# Swapping side chains on a nanobody against a Paenibacillaceae protein

The target was a carbohydrate-binding domain-containing protein from Paenibacillaceae.

Target sequence: MSTLQEIGIYTCEYVNDAESAWQRIASADLVDVVTGDAVREETKVKACWDDRALYVRFECVDTYAITQFTNRKDPLWEQDVVEMFIDEEGDCKRYMELVVSPNVVLCDLMIDHQDDSNPLSFKTDKEWEVQGFEQTIETEGERRIYTFKIPFSNFAKAPEAGTEWRINFFRIDEEPDGTRHYQAWSPTGAVNYHIADRFGRLAFRKA

Starting nanobody, numbered sequentially along the chain: DVQLVESGGGLVQPGGSLRLSCAASESNSYVDYDAWYRQGPGEQRELVAVILYDGMMMYADSVKGRFTISRDNAKNMVYLLMSNLRPEDTAVYYCNRGSDSPWGQGTQVTVSS

Co-folded model of the target and the binder:
Amino acid sequence: MSTLQEIGIYTCEYVNDAESAWQRIASADLVDVVTGDAVREETKVKACWDDRALYVRFECVDTYAITQFTNRKDPLWEQDVVEMFIDEEGDCKRYMELVVSPNVVLCDLMIDHQDDSNPLSFKTDKEWEVQGFEQTIETEGERRIYTFKIPFSNFAKAPEAGTEWRINFFRIDEEPDGTRHYQAWSPTGAVNYHIADRFGRLAFRKA
Amino acid sequence: DVQLVESGGGLVQPGGSLRLSCAASESNSYVDYDAWYRQGPGEQRELVAVILYDGMMMYADSVKGRFTISRDNAKNMVYLLMSNLRPEDTAVYYCNRGSDSPWGQGTQVTVSS
Repeated sequence: MSTLQEIGIYTCEYVNDAESAWQRIASADLVDVVTGDAVREETKVKACWDDRALYVRFECVDTYAITQFTNRKDPLWEQDVVEMFIDEEGDCKRYMELVVSPNVVLCDLMIDHQDDSNPLSFKTDKEWEVQGFEQTIETEGERRIYTFKIPFSNFAKAPEAGTEWRINFFRIDEEPDGTRHYQAWSPTGAVNYHIADRFGRLAFRKA
Repeated sequence: DVQLVESGGGLVQPGGSLRLSCAASESNSYVDYDAWYRQGPGEQRELVAVILYDGMMMYADSVKGRFTISRDNAKNMVYLLMSNLRPEDTAVYYCNRGSDSPWGQGTQVTVSS
């Protein structure tokens, strides 16, 4: 019987300029998706917001990465990726999935799982596309830094101070021999990122 | 239409193992999910294991820790590795992918002492 930790909260601070703010923004660690244990290649995630967008940064220790996919919507999860699952309504039923590879390829999907006790209700909408999404990837030593901008126009309503979304941050880290490691900010207890009631809480704050 | 053909069933003793295979007729590896079901004598068909489009997996409680679903997209194959089999696992096993997939004939698994 697996005992999972309680759902965490990430306080997402309002900033005037994300680029100048990253150094002072608190990070959260990704952990093993099943056990919650520390991972072999460290991943930290940061998030902040302004009136227009959510900004997310992944800082990954990444000494080896393979990606052969080059087209939007390719099955990037088969190799190295970082991922964001965002449930604006917090209903555990509908959420966007954004998957980005080290060579800056995006696979964007809307997930609809109306009855999480029935896998047959699981649907993907690969025709849905995130609009105005920006991504940059930089290398600093053995670290790969992903920086993302997700405009609020992609959601039903722009957040205000006090708004709370459900979100999770994931990474798939593949070794040269093909061994795969699944990391999550909020561990789900299984090799399954789609356990939406395990998503953490993203609390929008403006001081 | 995608054709799904199950194989690998047989007669095994309790505690034994079997590996079921599901061959799909299409080479397209992207689907919402692939799933294994089973139907015991006089019972309704029940879900056993699911592998999602991205390789994430779900299992019925009765088989967790004993069964493993897997997929080989290059070969267009889905597998179910069954270990530590029990008499109550006796059933016809079917694979299916989404609401539009027709049911095949299945493959019989019989676990008898």

All structures and binding effects described here were predicted by computer, not measured in a lab.

## CDR1 and CDR2, from the target's L120 to H194

The first step was Y33E, in the binder's CDR1. Against the running best, then the starting design, it likely lost on binding by a wide margin. The tyrosine had rested against the target's L120, in a helix, and the glutamate still reached that residue. A charged carboxylate was probably a poor substitute for an aromatic ring beside a greasy leucine.

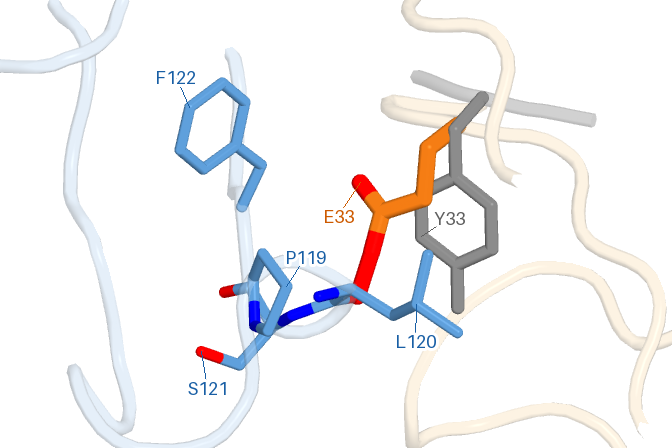
Y33E, with the old side chain in gray, the new one in orange and target residues P119, L120, S121 and F122 in blue. Throughout, dashed lines are the polar contacts of just the one model drawn; the text counts only contacts that most of the models share.

The next step paired D54Y with M58S, both in CDR2. Had these swaps been made, binding would probably have been badly compromised. The binder's D54 had touched the target's W77 and hydrogen-bonded to its H194, while sitting near the like charge of its E97. Tyrosine removed that apparent repulsion and touched both rings, but gave up the hydrogen bond.

Serine at 58 still met the target's P119, as methionine had, while the binder's L52 and Y53 lost touch with the target's H194 and I111, respectively. The blame could not be divided between the swaps.

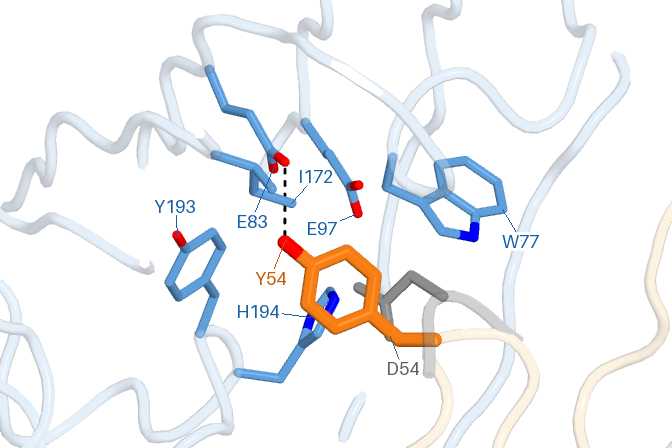
D54Y among target residues W77, E83, E97 and H194.

The D54A substitution, tried alone, was predicted to reduce affinity for the target sharply. The binder could no longer be placed on the target with confidence, so there were no new contacts to read. Alanine cannot form the aspartate's hydrogen bond to the target's H194, and that loss may have outweighed any relief from removing a negative charge.

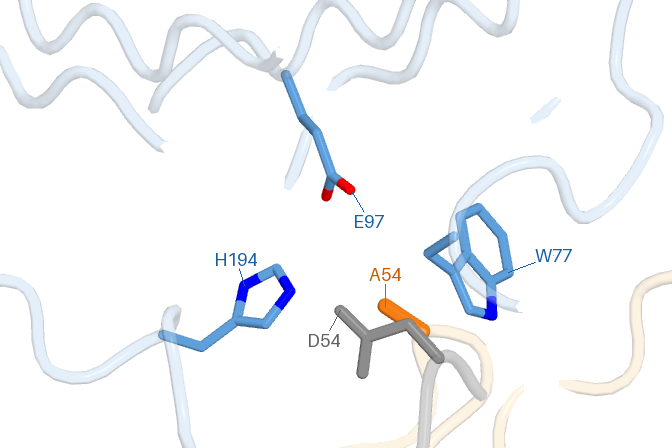
D54A with target residues W77, E97 and H194.

Next came L52Y with Y53N, side by side in CDR2. Judged against the running best, the pair conferred diminished predicted binding. The binder's Y53 had nestled among the target's W77, L109, I111, F122, T124 and H194, hydrogen-bonding to E97 and H194. Asparagine offered only a hydrogen bond to the target's T124 and a backbone one to its W77.

At position 52, leucine had touched the target's F122 and H194, whereas tyrosine touched just F122. This step alone could not separate the two effects.

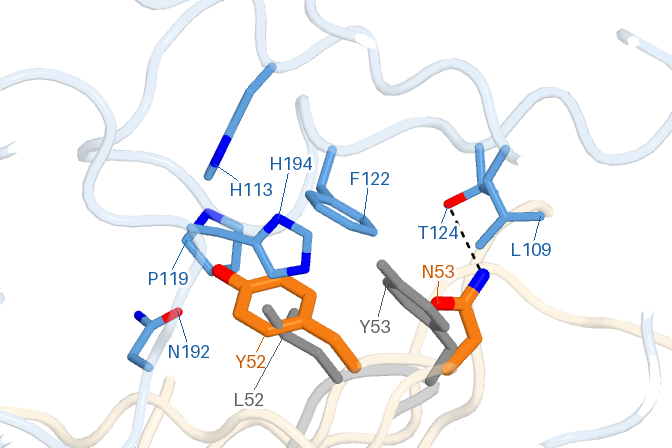
Y53N and L52Y with target residues L109, F122, T124 and H194.

Y53N by itself appeared severely detrimental to modelled binding. The asparagine again bonded to the target's T124 and W77, and the tyrosine's broad spread of contacts again vanished. The likely explanation was that a small polar side chain could not satisfy a site lined largely with aromatic and aliphatic groups.

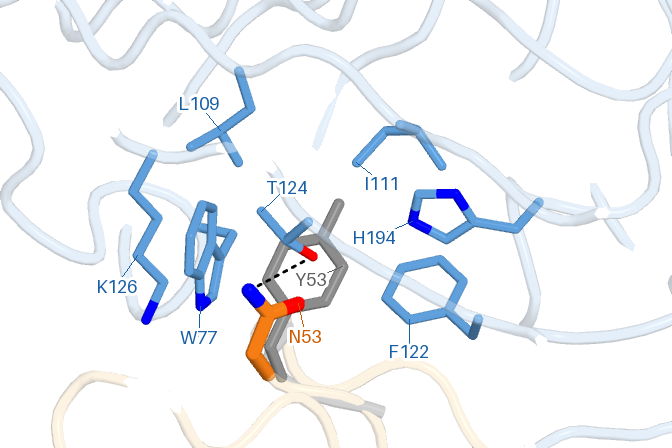
Y53N among target residues W77, L109, I111, F122, T124 and H194.

## Around the target's F122 to T124 strand

The following step combined D32A in CDR1 with S99Y in CDR3. Against the running best, it likely lost heavily on binding. The binder's D32 had lain against the target's K123 and hydrogen-bonded to both the backbone and side chain of its T124. Alanine, with no polar group to offer, merely grazed the target's F122.

The binder's S99 had only brushed the target's K123, and tyrosine there found no lasting contact. The missing hydrogen bonds were a plausible cause, though neither swap was tried alone.

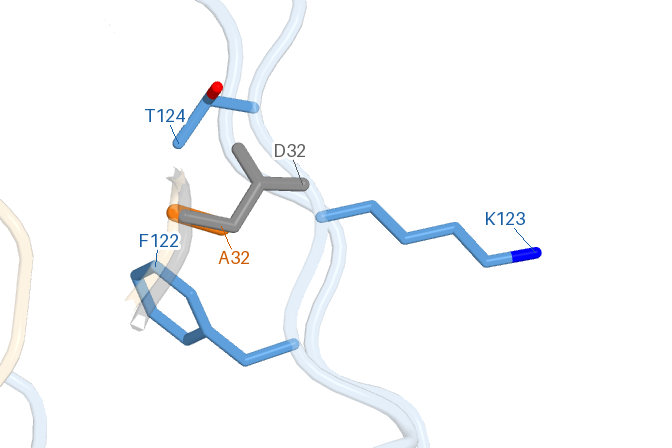
D32A beside target residues F122, K123 and T124.

Then came Y33H in CDR1 with L52E in CDR2. Had both been made, binding would probably have been greatly weakened. No reliable arrangement of the complex emerged, leaving only the old contacts as clues: the binder's Y33 against the target's L120, and its L52 against the target's F122 and H194. Both swaps brought more polar groups to largely nonpolar partners, and either could have been responsible.

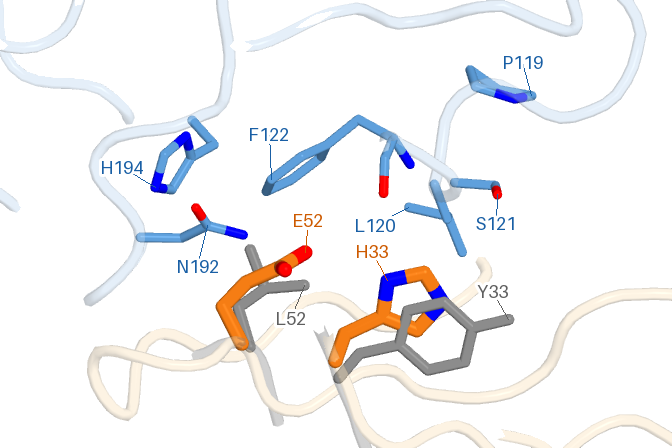
L52E and Y33H with target residues P119, L120, F122 and H194.

The S99R substitution in CDR3 was predicted to reduce affinity for the target. Where serine had hardly reached the target's K123, the longer arginine pressed against it. That added contact but also brought positive charges together, and the repulsion presumably cost more than the contact returned.

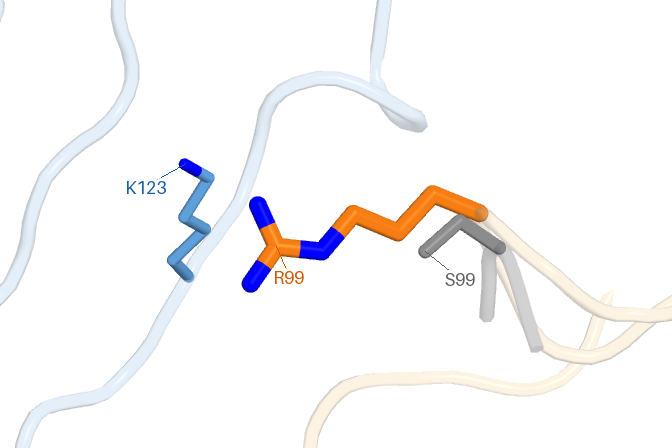
S99R next to the target's K123.

## CDR2 and the aromatic residues facing it

Judged against the running best, D54R conferred far weaker computed binding. On paper the chemistry looked attractive, since arginine kept the contact with the target's W77 and formed salt bridges with its E83 and E97. But the hydrogen bond to the target's H194 disappeared, the binder's L52 parted from that histidine, and its M56 left the target's Y182 and V191. The long side chain seemed to buy its salt bridges at the expense of the surrounding fit.

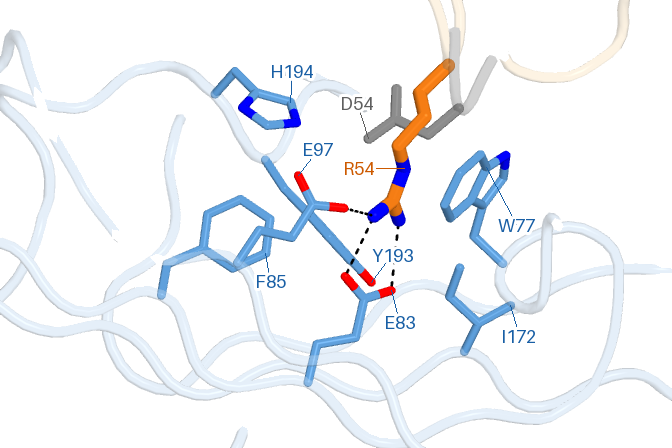
D54R among target residues W77, E83, F85, E97 and H194.

L52Y, now on its own, appeared beneficial to predicted binding, and this design became the running best. Leucine had touched the target's F122 and H194, while tyrosine kept only F122. Elsewhere, the binder's D32 settled against the target's T124.

An aromatic ring may have made a better partner for the phenylalanine, though the contacts did not fully explain the gain. The result also fitted the earlier steps, in which Y53N had fared less badly with L52Y than without it.

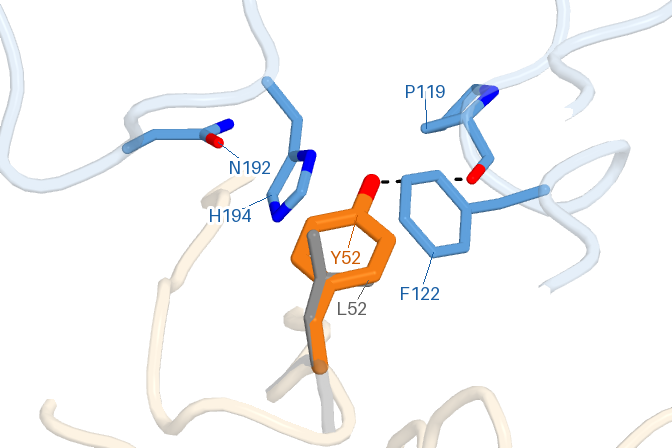
L52Y with target residues P119, F122, N192 and H194.

Against the running best, which now carried Y52, D54L likely lost on binding by a long way. Leucine found company in the target's W77, Y182, V191 and Y193, but could not hydrogen-bond to its H194, and the whole binder shifted.

In the new position, the binder's Y30 gained contact with the target's L109 and T124, while its D32 came away from the target's K123 and lost its bond to the T124 backbone. New hydrophobic contacts in one loop apparently did not repay the lost hydrogen bond and the disturbance in another.

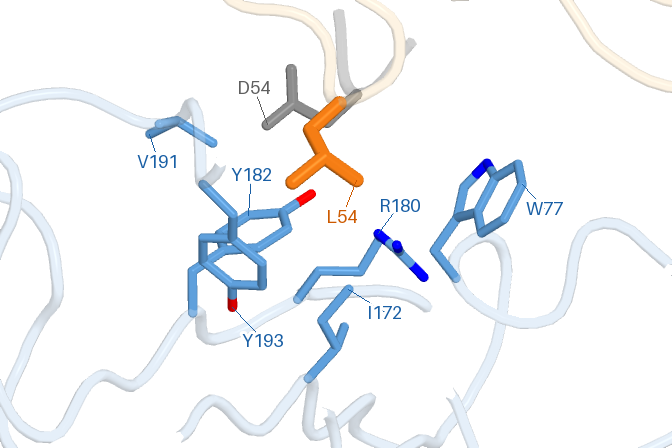
D54L, with the old binder laid onto the new pose, near target residues W77, Y182, V191 and Y193.

## The surface around the target's T124 and K126

The next step joined Y30W in CDR1 to Y53I in CDR2. Had these swaps been made, binding would probably have improved, and both were carried forward with L52Y as the running best. The binder's Y30 had leaned only on the target's K126. The larger tryptophan spanned the target's K73, L109 and K126, and added a backbone hydrogen bond to K126.

Isoleucine at 53 gave up the tyrosine's hydrogen bonds and its reach to the target's L109, I111, T124 and H194. It stayed against the target's W77 and F122, picked up K126 and made a backbone hydrogen bond to W77. Nearby, the binder's Y52 gained contact with the target's H194, and its D54 drew closer to the target's E83 and E97.

Unlike asparagine, isoleucine kept position 53 hydrophobic, and tryptophan may have compensated by taking over the target's L109. Neither swap was isolated, so the credit belonged to the pair.

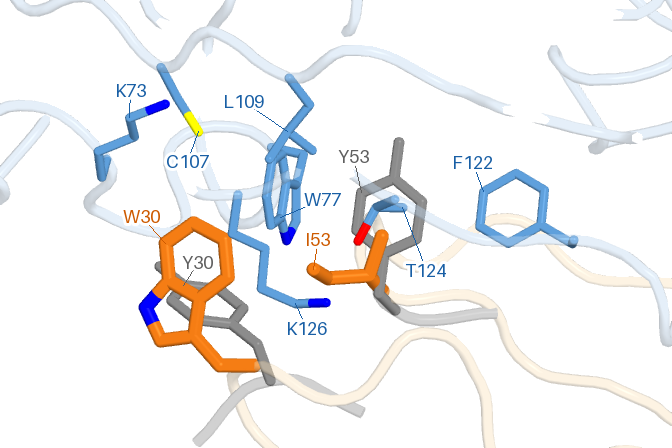
Y53I and Y30W with target residues K73, W77, L109, F122 and K126.

The D32T substitution was predicted to cut affinity for the target steeply. In the running best, the binder's D32 touched the target's K123 and T124, hydrogen-bonded to the backbone and side chain of T124, and formed a salt bridge with K126. Threonine kept none of this and met the target's F122 instead.

The binder's Y52 also lost the target's H194, and its I53 lost F122. Polarity alone seemed insufficient here, since a hydroxyl has neither the reach nor the charge of a carboxylate.

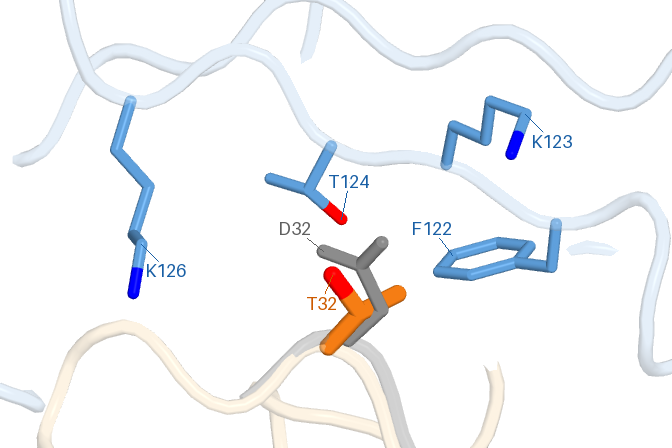
D32T beside target residues F122, K123, T124 and K126.

## CDR2 beside the target's E97 and H194

Y52K and D54E were then tried together. Judged against the running best, they conferred much poorer modelled binding. Lysine at 52 still touched the target's F122 but not its H194. Glutamate at 54 preserved the negative charge and the hydrogen bond to the target's H194, yet lay against its E83 and Y193 in place of E97 and H194.

The binder's W30 rearranged its contacts, and its I53 lost both the backbone bond to the target's W77 and the touch on K126. The longer acid, the missing ring or both could have caused the decline.

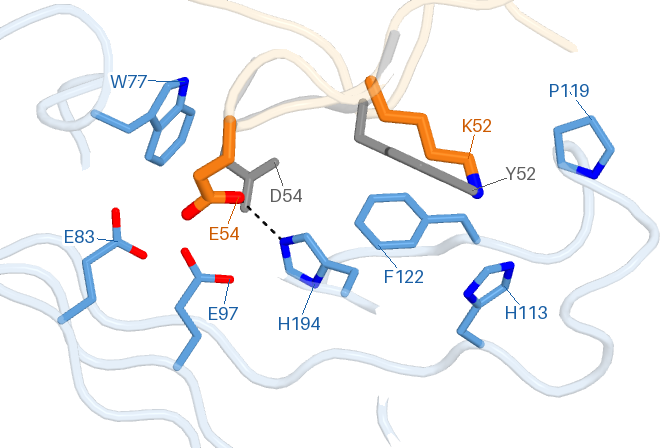
D54E and Y52K with target residues W77, E83, E97, F122 and H194.

V50L with D54S, both in CDR2, appeared highly detrimental to predicted binding. The complex could not be modelled with confidence, so no new contacts could explain why. The binder's V50 had made no consistent contact with the target in the running best, whereas its D54 had met the target's W77, E97 and H194. Losing the aspartate fitted the earlier pattern, but a bulkier residue at 50 might also have unsettled the loop.

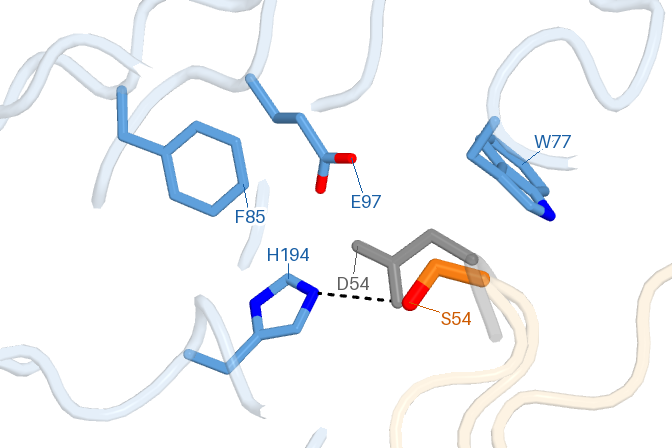
D54S with target residues W77, F85, E97 and H194.

## The interface as a whole

The best design overall carried Y30W, L52Y and Y53I. It was predicted to bind better than the starting nanobody, and its interface was modelled with confidence.

Final sequence: DVQLVESGGGLVQPGGSLRLSCAASESNSWVDYDAWYRQGPGEQRELVAVIYIDGMMMYADSVKGRFTISRDNAKNMVYLLMSNLRPEDTAVYYCNRGSDSPWGQGTQVTVSS

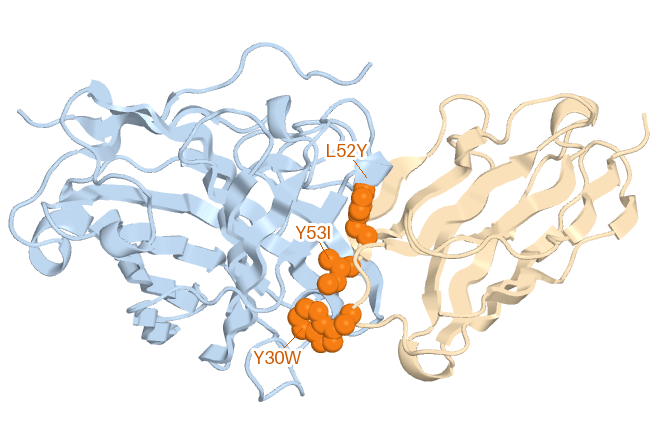
The whole final complex, with the target in pale blue, the binder in pale orange and the side chains changed by Y30W, L52Y and Y53I as orange spheres.

The predictions favored a binder that held this target mainly through CDR1 and CDR2, with an aspartate in each. The binder's D32 engaged the target's T124 and K126, while its D54 hydrogen-bonded to the target's H194 despite acidic neighbors. Every design that replaced either aspartate fared far worse, although some carried a second swap.

Around those anchors, the predictions favored aromatic or hydrophobic side chains: tyrosine at 33 against the target's L120, tyrosine at 52 against its F122, and tryptophan at 30 paired with isoleucine at 53 across its W77, L109 and K126. The binder's M56 and M57, never varied, lay along the target's V191 to H194 loop, and its L47 and M58 met the target's P119.

They disfavored glutamate at 33, asparagine at 53 and a positive charge at 99 facing the target's K123. Above all, they argued against trading away the aspartate at 54, even for salt bridges or extra hydrophobic contact.